Reading an antibody interface with a head-tail adaptor protein

The starting design is an antibody Fv that sits across the strands and neighboring loops of a head-tail adaptor protein from Phyllobacteriaceae. VH covers an aromatic patch, while VL lies against loops rich in arginine.

The target: MAREPVDPGRLRTQFALQQLSAAPDAHGGFTEVWTHVAFVWGVVEATGPSEPVRAGDAEPVIARTIVLRADPRVQPAMRLIAGTERFIVGTVHDPDMTGRFLECRVETEVPA

The starting design: VH: QITLKESGPTLVKPTQTLTLTCTFSGFSMSDDDALVSWIRQPPGKALEWLASINPDDIEAYNPSLKSRLTVTKDTSKNQVVLTMTNMDPVDTATYYCARVDNNTFDYWGQGTLVTVSS VL: DIQMTQSPSSLSTSVGDRVTITCRASQDITDRLAWYQQKPGKAPKLLIYDADSLESGVASRFSGSGSGTDFTFTISSLQPEDVATYFCQQTLISPATFGQGTKLEIK

Backbone model:
Amino acid sequence: MAREPVDPGRLRTQFALQQLSAAPDAHGGFTEVWTHVAFVWGVVEATGPSEPVRAGDAEPVIARTIVLRADPRVQPAMRLIAGTERFIVGTVHDPDMTGRFLECRVETEVPA
Amino acid sequence: QITLKESGPTLVKPTQTLTLTCTFSGFSMSDDDALVSWIRQPPGKALEWLASINPDDIEAYNPSLKSRLTVTKDTSKNQVVLTMTNMDPVDTATYYCARVDNNTFDYWGQGTLVTVSS
Amino acid sequence: DIQMTQSPSSLSTSVGDRVTITCRASQDITDRLAWYQQKPGKAPKLLIYDADSLESGVASRFSGSGSGTDFTFTISSLQPEDVATYFCQQTLISPATFGQGTKLEIK
Repeated sequence: MAREPVDPGRLRTQFALQQLSAAPDAHGGFTEVWTHVAFVWGVVEATGPSEPVRAGDAEPVIARTIVLRADPRVQPAMRLIAGTERFIVGTVHDPDMTGRFLECRVETEVPA
Repeated sequence: QITLKESGPTLVKPTQTLTLTCTFSGFSMSDDDALVSWIRQPPGKALEWLASINPDDIEAYNPSLKSRLTVTKDTSKNQVVLTMTNMDPVDTATYYCARVDNNTFDYWGQGTLVTVSS
Repeated sequence: DIQMTQSPSSLSTSVGDRVTITCRASQDITDRLAWYQQKPGKAPKLLIYDADSLESGVASRFSGSGSGTDFTFTISSLQPEDVATYFCQQTLISPATFGQGTKLEIK
């Protein structure tokens, strides 16, 4: 069954899309840095979070859904930044099969 | 009332660095989460996007010009600044700043013509 | 980069006439297209976004249609104040890219 249509008027949150890249360090090896790929617009869905992914560590992870205006560069393992919020992209799919939007399952990063 | 205005030199010699300032009012980059861009239009040619900056100093550049461009902001003055190095006569254009909404440019400055000539 | 090709490059017609301008993208951009009006010596003004959505405060005689690669901008009944250059922009991905423009004049 088809989902409810995406309302483009709700896609007002600006995200910075980032990708991990390897950069040389001062010791002949590499370190990972986030590099900017694009600005994308969307919304963090209001549905409640899933339960925390893990207990027992100090790093709780909350799953969220972000709907974006489609950008073909959005891929799993990338990061979406909105203000102080940081989201790691898990899965990406087209929610209404029109090519206009992307639905992303993401996990928040909560600093220790 | 949202306004943007470009200021800076109108004549630049080849190899010099151009610095343009966009001063805006009627919105706040931080309060409105606003993205501000620089776009230019060479005489008789299409508009060309140059650079954008958001409230958190995340910068984006046109890949064809990236090595020559720097965009910065001064939030306390409601200003965004473009620096373009090694100017050449082909860079003669009207330079605009604009506010971005969903990858469209909903408010533009009046533009400033920059001529690059010996 | 996505190239935008616009036609015609110029157009001269009469007050009250229907005006049609087309824009073609070099690849599928879905409905991600904007139309702008630029009057002589003035800043561009956004008229239409997402191919067919009218920006607030824009006169209803302006409209847009299309998706994929072929898009149309229409003025249903040309008014004297519509003398301007009109251009399209793809809004799908960076870098933003623009059509070369259509200069509209009245006979």

Numbering is sequential along each chain, with no antibody scheme applied. Binder residues carry a VH or VL label, and unlabeled residues belong to the target.

VH Leu35, VH Ile58 and VH Val100 share the surface around Phe39 and Trp41. Nearby, VH Asp101 pairs with Arg12, VL Asp50 with Arg69 and VL Asp31 with Arg100. Each round alters the best design so far, the incumbent. All structures and shifts in binding come from a computational model judging predicted interfaces, and none is measured.

What does VH E59K/N102D do? VH Glu59 grazes His36, while VH Asn102 rests against Trp41 and hydrogen-bonds to Arg69. The pair comes out ahead in the prediction and becomes the incumbent. VH Asp102 keeps both neighbors and forms a salt bridge with Arg69, whereas VH Lys59 remains peripheral. Elsewhere, VL Ser94 gains a hydrogen bond to Arg73 and VL Arg32 leaves Arg100. The new charge pair is the likeliest benefit, though neither change is tested alone.

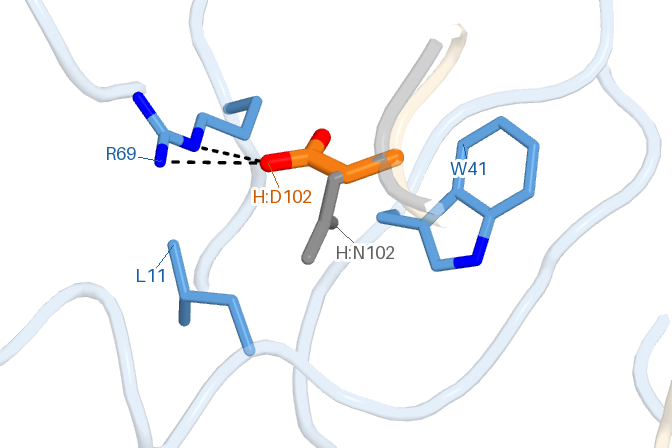
VH N102D, with the old side chain in gray, the new one in orange, and target Leu11, Trp41 and Arg69 in blue. In every panel, a dashed line is a polar contact in that particular model; the description keeps to bonds found in a majority of the models.

How does VH S52M fare with VL S94Y? VH Ser52 just reaches Phe39, and VL Ser94 hydrogen-bonds to Arg73 through both backbone and side chain. The combination is computed to be strongly unfavorable. The antibody can no longer be placed reliably, perhaps because one or both serine sites lack room for a large replacement.

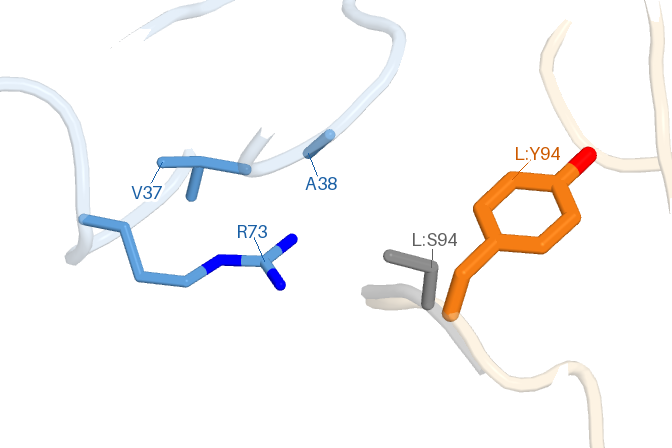
VL S94Y with target Val37, Ala38 and Arg73.

What about VH D33L/V100R? The backbone of VH Asp33 hydrogen-bonds to Gln14, and VH Val100 leans on Trp41. This is a far poorer predicted binder, with no trustworthy arrangement to inspect. Putting a long, charged arginine into a compact nonpolar contact is a plausible cause, but the leucine may contribute.

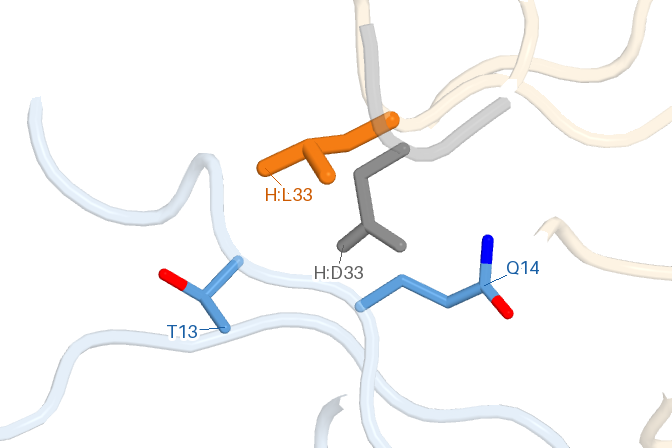
VH D33L beside target Thr13 and Gln14.

What happens with VH L35N? VH Leu35 lies against both Phe39 and Trp41. The variant is inferior by the score. The asparagine hydrogen-bonds to Gln14 and the antibody shifts, taking VH Ile58 away from Ala16 and His36. A new polar bond apparently cannot repay the loss of hydrophobic cover over the aromatic rings.

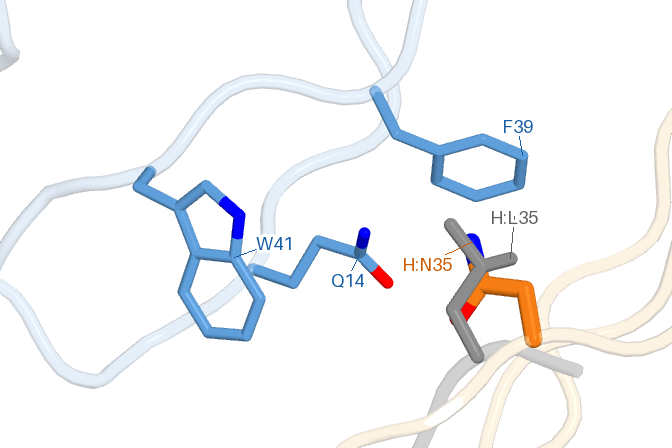
VH L35N among target Gln14, Phe39 and Trp41.

Where does VH N103I rank? VH Asn103 sits against Trp41. The change comes out behind in the prediction. Isoleucine only skims the ring, and VL Ser94 loses its side-chain bond to Arg73. Although more hydrophobic, isoleucine branches close to the backbone, which may be the wrong shape for this spot.

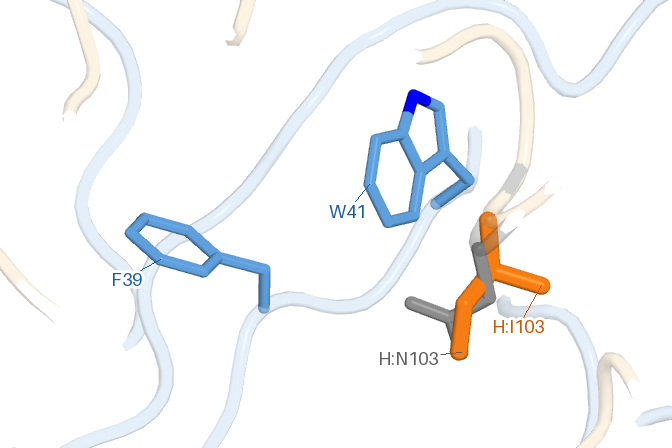
VH N103I near target Phe39 and Trp41.

What is the effect of VL D31W? In the incumbent, VL Asp31 has only light contact with Arg100. The change is computed to be highly unfavorable, and the binding arrangement becomes uncertain. That light contact hardly explains so large a drop, though tryptophan adds considerable bulk and removes a negative charge near the target's arginines.

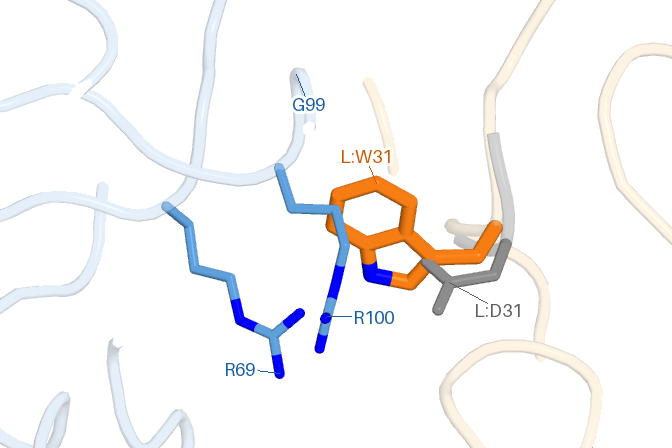
VL D31W with target Arg69, Gly99 and Arg100.

How does VH I58N/A60G compare? VH Ile58 nestles among Ala16, His36, Phe39 and Ile81, while VH Ala60 brushes His36 and Phe39. The pair falls far behind in the prediction, and no convincing complex emerges. Both changes strip nonpolar surface from the same patch, with the well-surrounded isoleucine probably the greater loss.

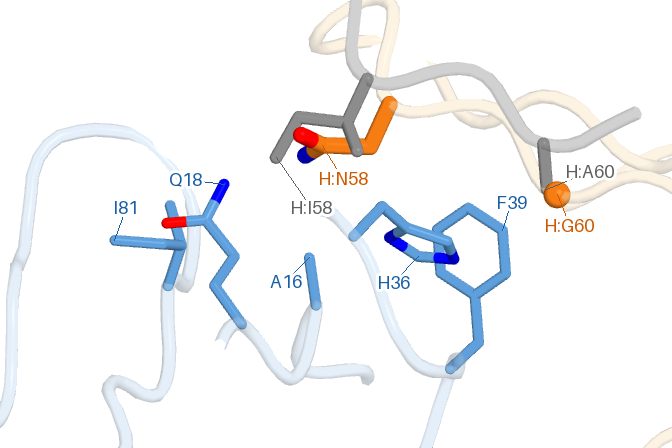
VH I58N/A60G with target Ala16, His36, Phe39 and Ile81.

What comes of VH A60E with VL R32F? VH Ala60 is at the fringe of His36 and Phe39, and VL Arg32 presses against Arg69 despite their shared positive charge. The result is about level by the score, so the incumbent stays. The glutamate hydrogen-bonds to His36 and meets Phe39, while the phenylalanine contacts Arg69, Ala70 and Arg100. These added contacts bring no net advantage, possibly because taking glutamate out of water has its own cost.

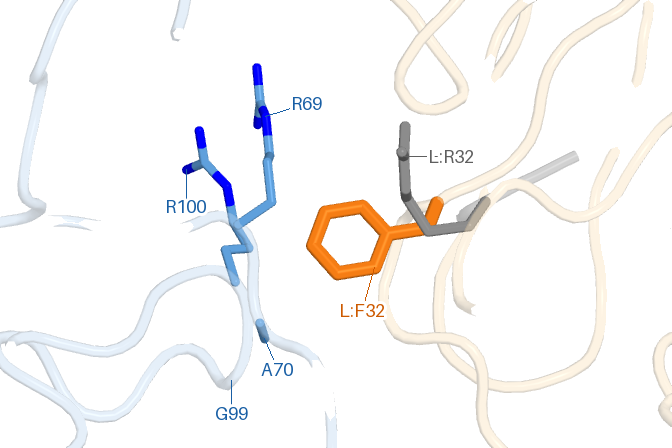
VL R32F beside target Arg69, Ala70 and Arg100.

And VH D101V with VL L92Y? At this stage VH Asp101 grazes Trp41, and VL Leu92 lightly meets Ala70 and Asp71. Together they give a poorer predicted binder. The tyrosine engages Arg73, but the valine finds no lasting partner, and the antibody moves enough to separate VH Leu35 from Trp41. Disturbing the aromatic patch may outweigh the gain at Arg73.

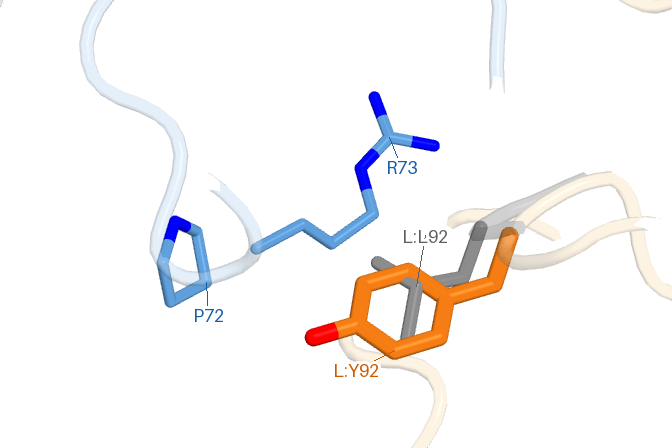
VL L92Y near target Pro72 and Arg73.

What follows from VH N103T with VL I93G? VH Asn103 contacts Trp41, and VL Ile93 lies across Pro72 and Arg73. This round is computed to be unfavorable. Threonine still reaches Trp41, but glycine retains only a trace of contact with Arg73, and VL Ser94 loses a hydrogen bond there. Lost packing and a looser VL loop are reasonable suspects.

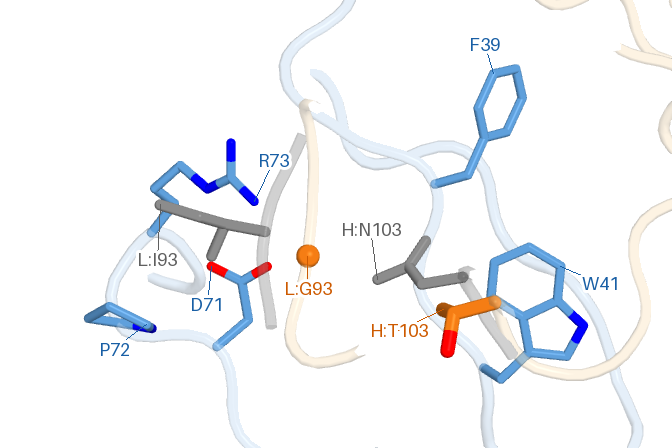
VL I93G and VH N103T with target Phe39, Trp41, Pro72 and Arg73.

How does VH D33S/D56N fare? VH Asp33 bonds through its backbone to Gln14, while VH Asp56 touches Gly83 and hydrogen-bonds to its backbone. The pair is superior by the score and is carried forward. Both bonds survive, VH Ala34 adds a backbone bond to Gln14, and VH Asp32 settles against Gly83. Neither replaced aspartate had a salt bridge, so removing their charges may let these acidic loops approach more comfortably.

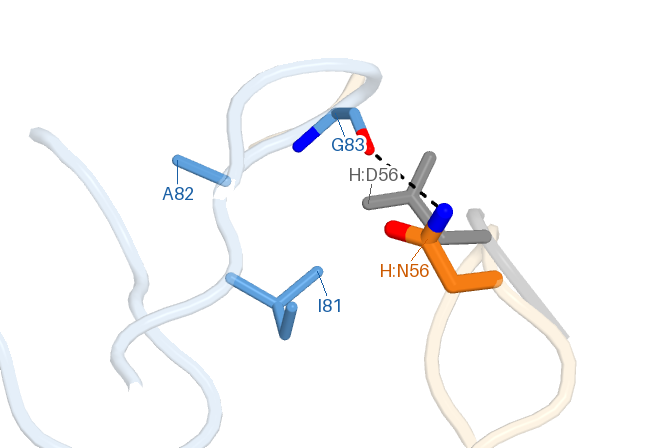
VH D56N alongside target Ile81, Ala82 and Gly83.

What does VH I58Y do? VH Ile58 currently fits against Ala16, His36 and Phe39. The variant is a much poorer predicted binder. Tyrosine keeps those neighbors, reaches Ile81 and hydrogen-bonds to Gln18 and His36, so its own contacts do not explain the result. The cost may lie elsewhere: VH Leu35 loses Trp41, VH Ala34 loses Gln14 and VH Asp32 loses Gly83, as if the larger ring were accommodated at the neighboring loop's expense.

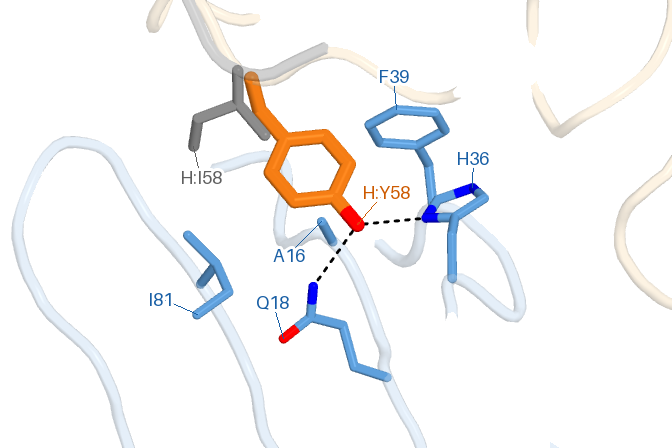
VH I58Y among target Ala16, Gln18, His36, Phe39 and Ile81.

What about VH D32K? VH Asp32 rests against Gly83. The charge reversal is computed to be favorable and joins the incumbent. Lysine keeps that contact, VH Ser33 now bonds to the backbones of Arg12 and Gln14, and VH Asn103 trades packing for a hydrogen bond to Trp41. A positive charge may suit nearby Glu85 better, although no salt bridge appears in this complex.

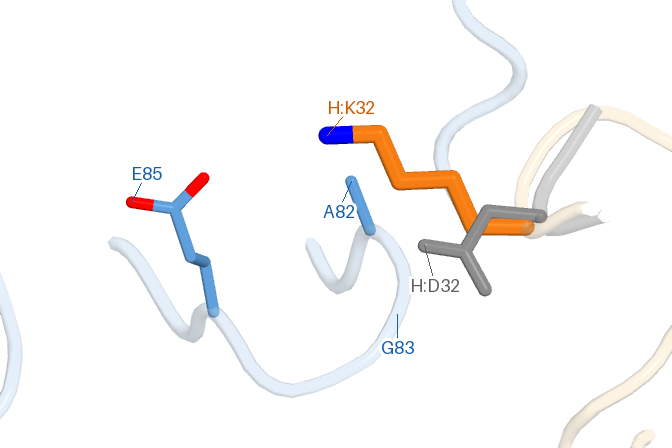
VH D32K near target Ala82, Gly83 and Glu85.

Where does VL R32E/I93D land? VL Arg32 still abuts the like-charged Arg69, and VL Ile93 now touches Asp71. The pair comes out behind in the prediction. The glutamate contacts Arg69 without forming a salt bridge, while the aspartate does form one with Arg73, as does VH Lys32 with Glu85. These contacts leave the decline unexplained, though placing an acid near Asp71 could be costly.

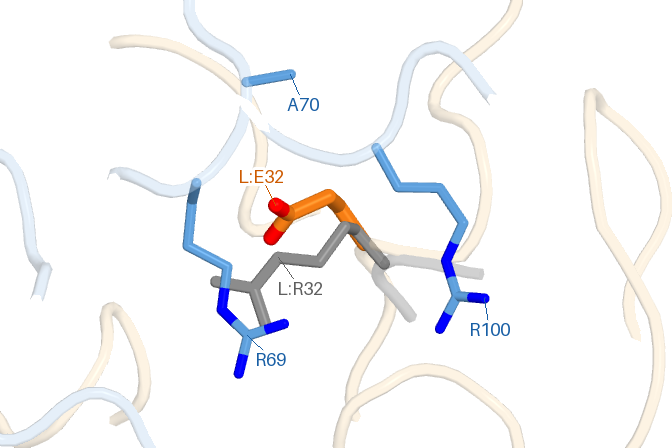
VL R32E with target Arg69, Ala70 and Arg100.

What happens when VH I58S accompanies VL R32H? VH Ile58 covers Ala16, His36 and Phe39, and VL Arg32 lies along Arg69. The variant is far inferior by the score, and its position on the target is unresolved. Serine probably leaves the nonpolar patch poorly covered, echoing the asparagine round, but the histidine's share cannot be separated.

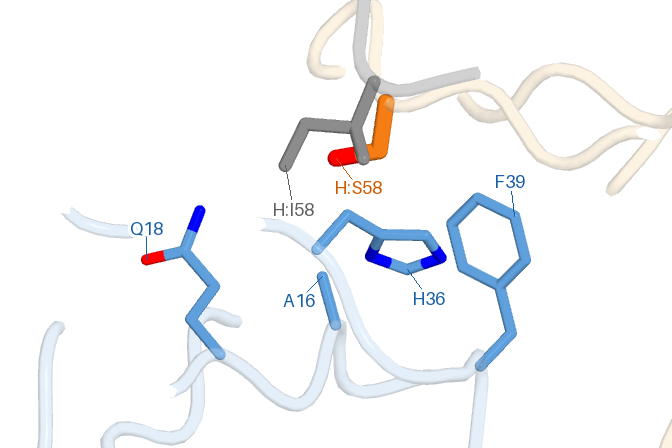
VH I58S with target Ala16, Gln18, His36 and Phe39.

How does VH L35T/D101Q compare? VH Leu35 spans Phe39 and Trp41, and in this incumbent VH Asp101 forms a salt bridge with Arg12. The changes are computed to be very unfavorable, leaving no dependable picture of the complex. Shortening a hydrophobic contact while removing a charge pair likely takes away too much support.

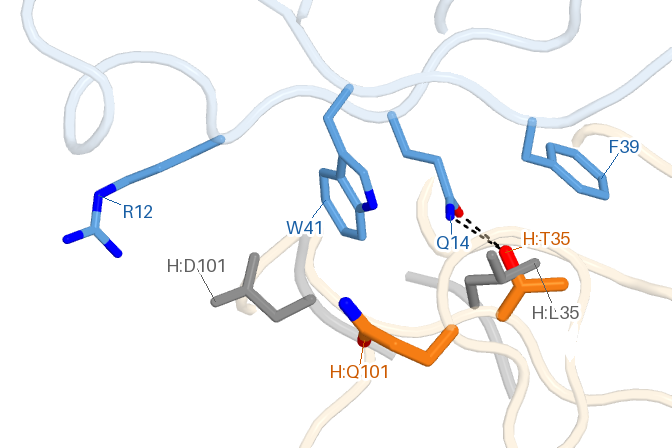
VH L35T/D101Q among target Arg12, Gln14, Phe39 and Trp41.

What comes of VH S52V with VL R32Y? VH Ser52 skims Phe39, and VL Arg32 neighbors Arg69. This variant comes out far behind in the prediction. Valine makes fuller contact with Phe39, but the antibody sits differently, with the tyrosine against Arg73. Since phenylalanine at VL position 32 was tolerated in an earlier pairing, crowding at VH position 52 is a tentative explanation.

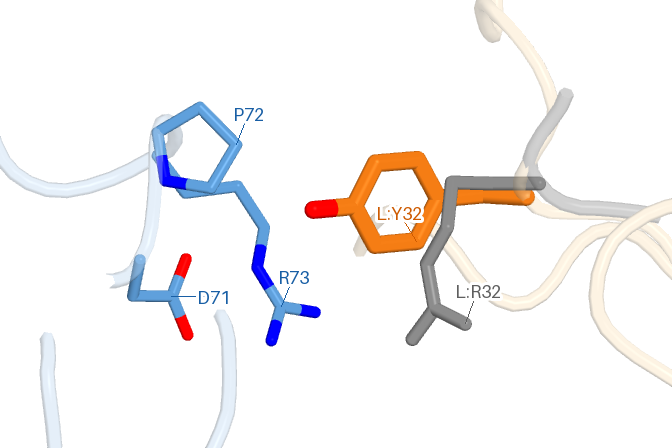
VL R32Y near target Asp71, Pro72 and Arg73.

And VH K32T with VL R32Q? VH Lys32 touches Gly83, while VL Arg32 touches Arg69. The result is a far poorer predicted binder. Threonine only brushes Trp41, glutamine has no consistent partner, and VH Ser33 loses its bond to Gln14. VH Asp102 also packs less closely against Arg69. The longer, charged side chains may help hold their neighbors in place.

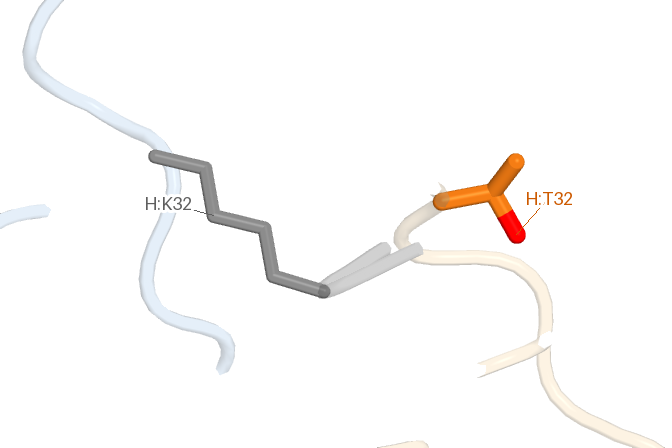
A close view of VH K32T.

The best design overall carries VH D32K/D33S/D56N/E59K/N102D with VL unchanged. It is a far better predicted binder than the start, and its interface is modelled with confidence.

Its sequence: VH: QITLKESGPTLVKPTQTLTLTCTFSGFSMSDKSALVSWIRQPPGKALEWLASINPNDIKAYNPSLKSRLTVTKDTSKNQVVLTMTNMDPVDTATYYCARVDDNTFDYWGQGTLVTVSS VL: DIQMTQSPSSLSTSVGDRVTITCRASQDITDRLAWYQQKPGKAPKLLIYDADSLESGVASRFSGSGSGTDFTFTISSLQPEDVATYFCQQTLISPATFGQGTKLEIK

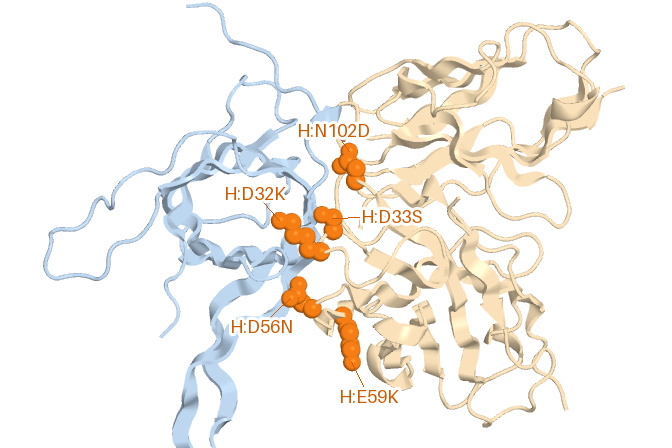
The whole final complex, with the target in pale blue, the binder in pale orange and side chains that differ from the start as orange spheres.

What does this target want from a binder? The predictions favor medium-sized hydrophobic side chains over its aromatic patch: VH Leu35 across Phe39 and Trp41, VH Ile58 against Ala16, His36 and Phe39, and VH Val100 on Trp41. Around that center they favor acids facing arginines, with VH Asp101 at Arg12, VH Asp102 and VL Asp50 at Arg69, and VL Asp31 at Arg100.

Near Gln14 and Gly83, the preference is for less negative charge, with VH Lys32 accompanied by the neutral hydrogen bonders VH Ser33, VH Asn54 and VH Asn56. Paired changes also suggest keeping VH Ser52 and VL Ser94 small and retaining nonpolar VL Ile93. VL Arg32 looks awkward beside Arg69, yet no variant replacing it comes out ahead.

The changes to avoid are polar replacements in the hydrophobic center and bulky rings at VH position 58 or VL position 31. A side chain can gain contacts of its own while the design loses ground, so the predictions favor changes that leave the packing on Phe39 and Trp41 largely intact.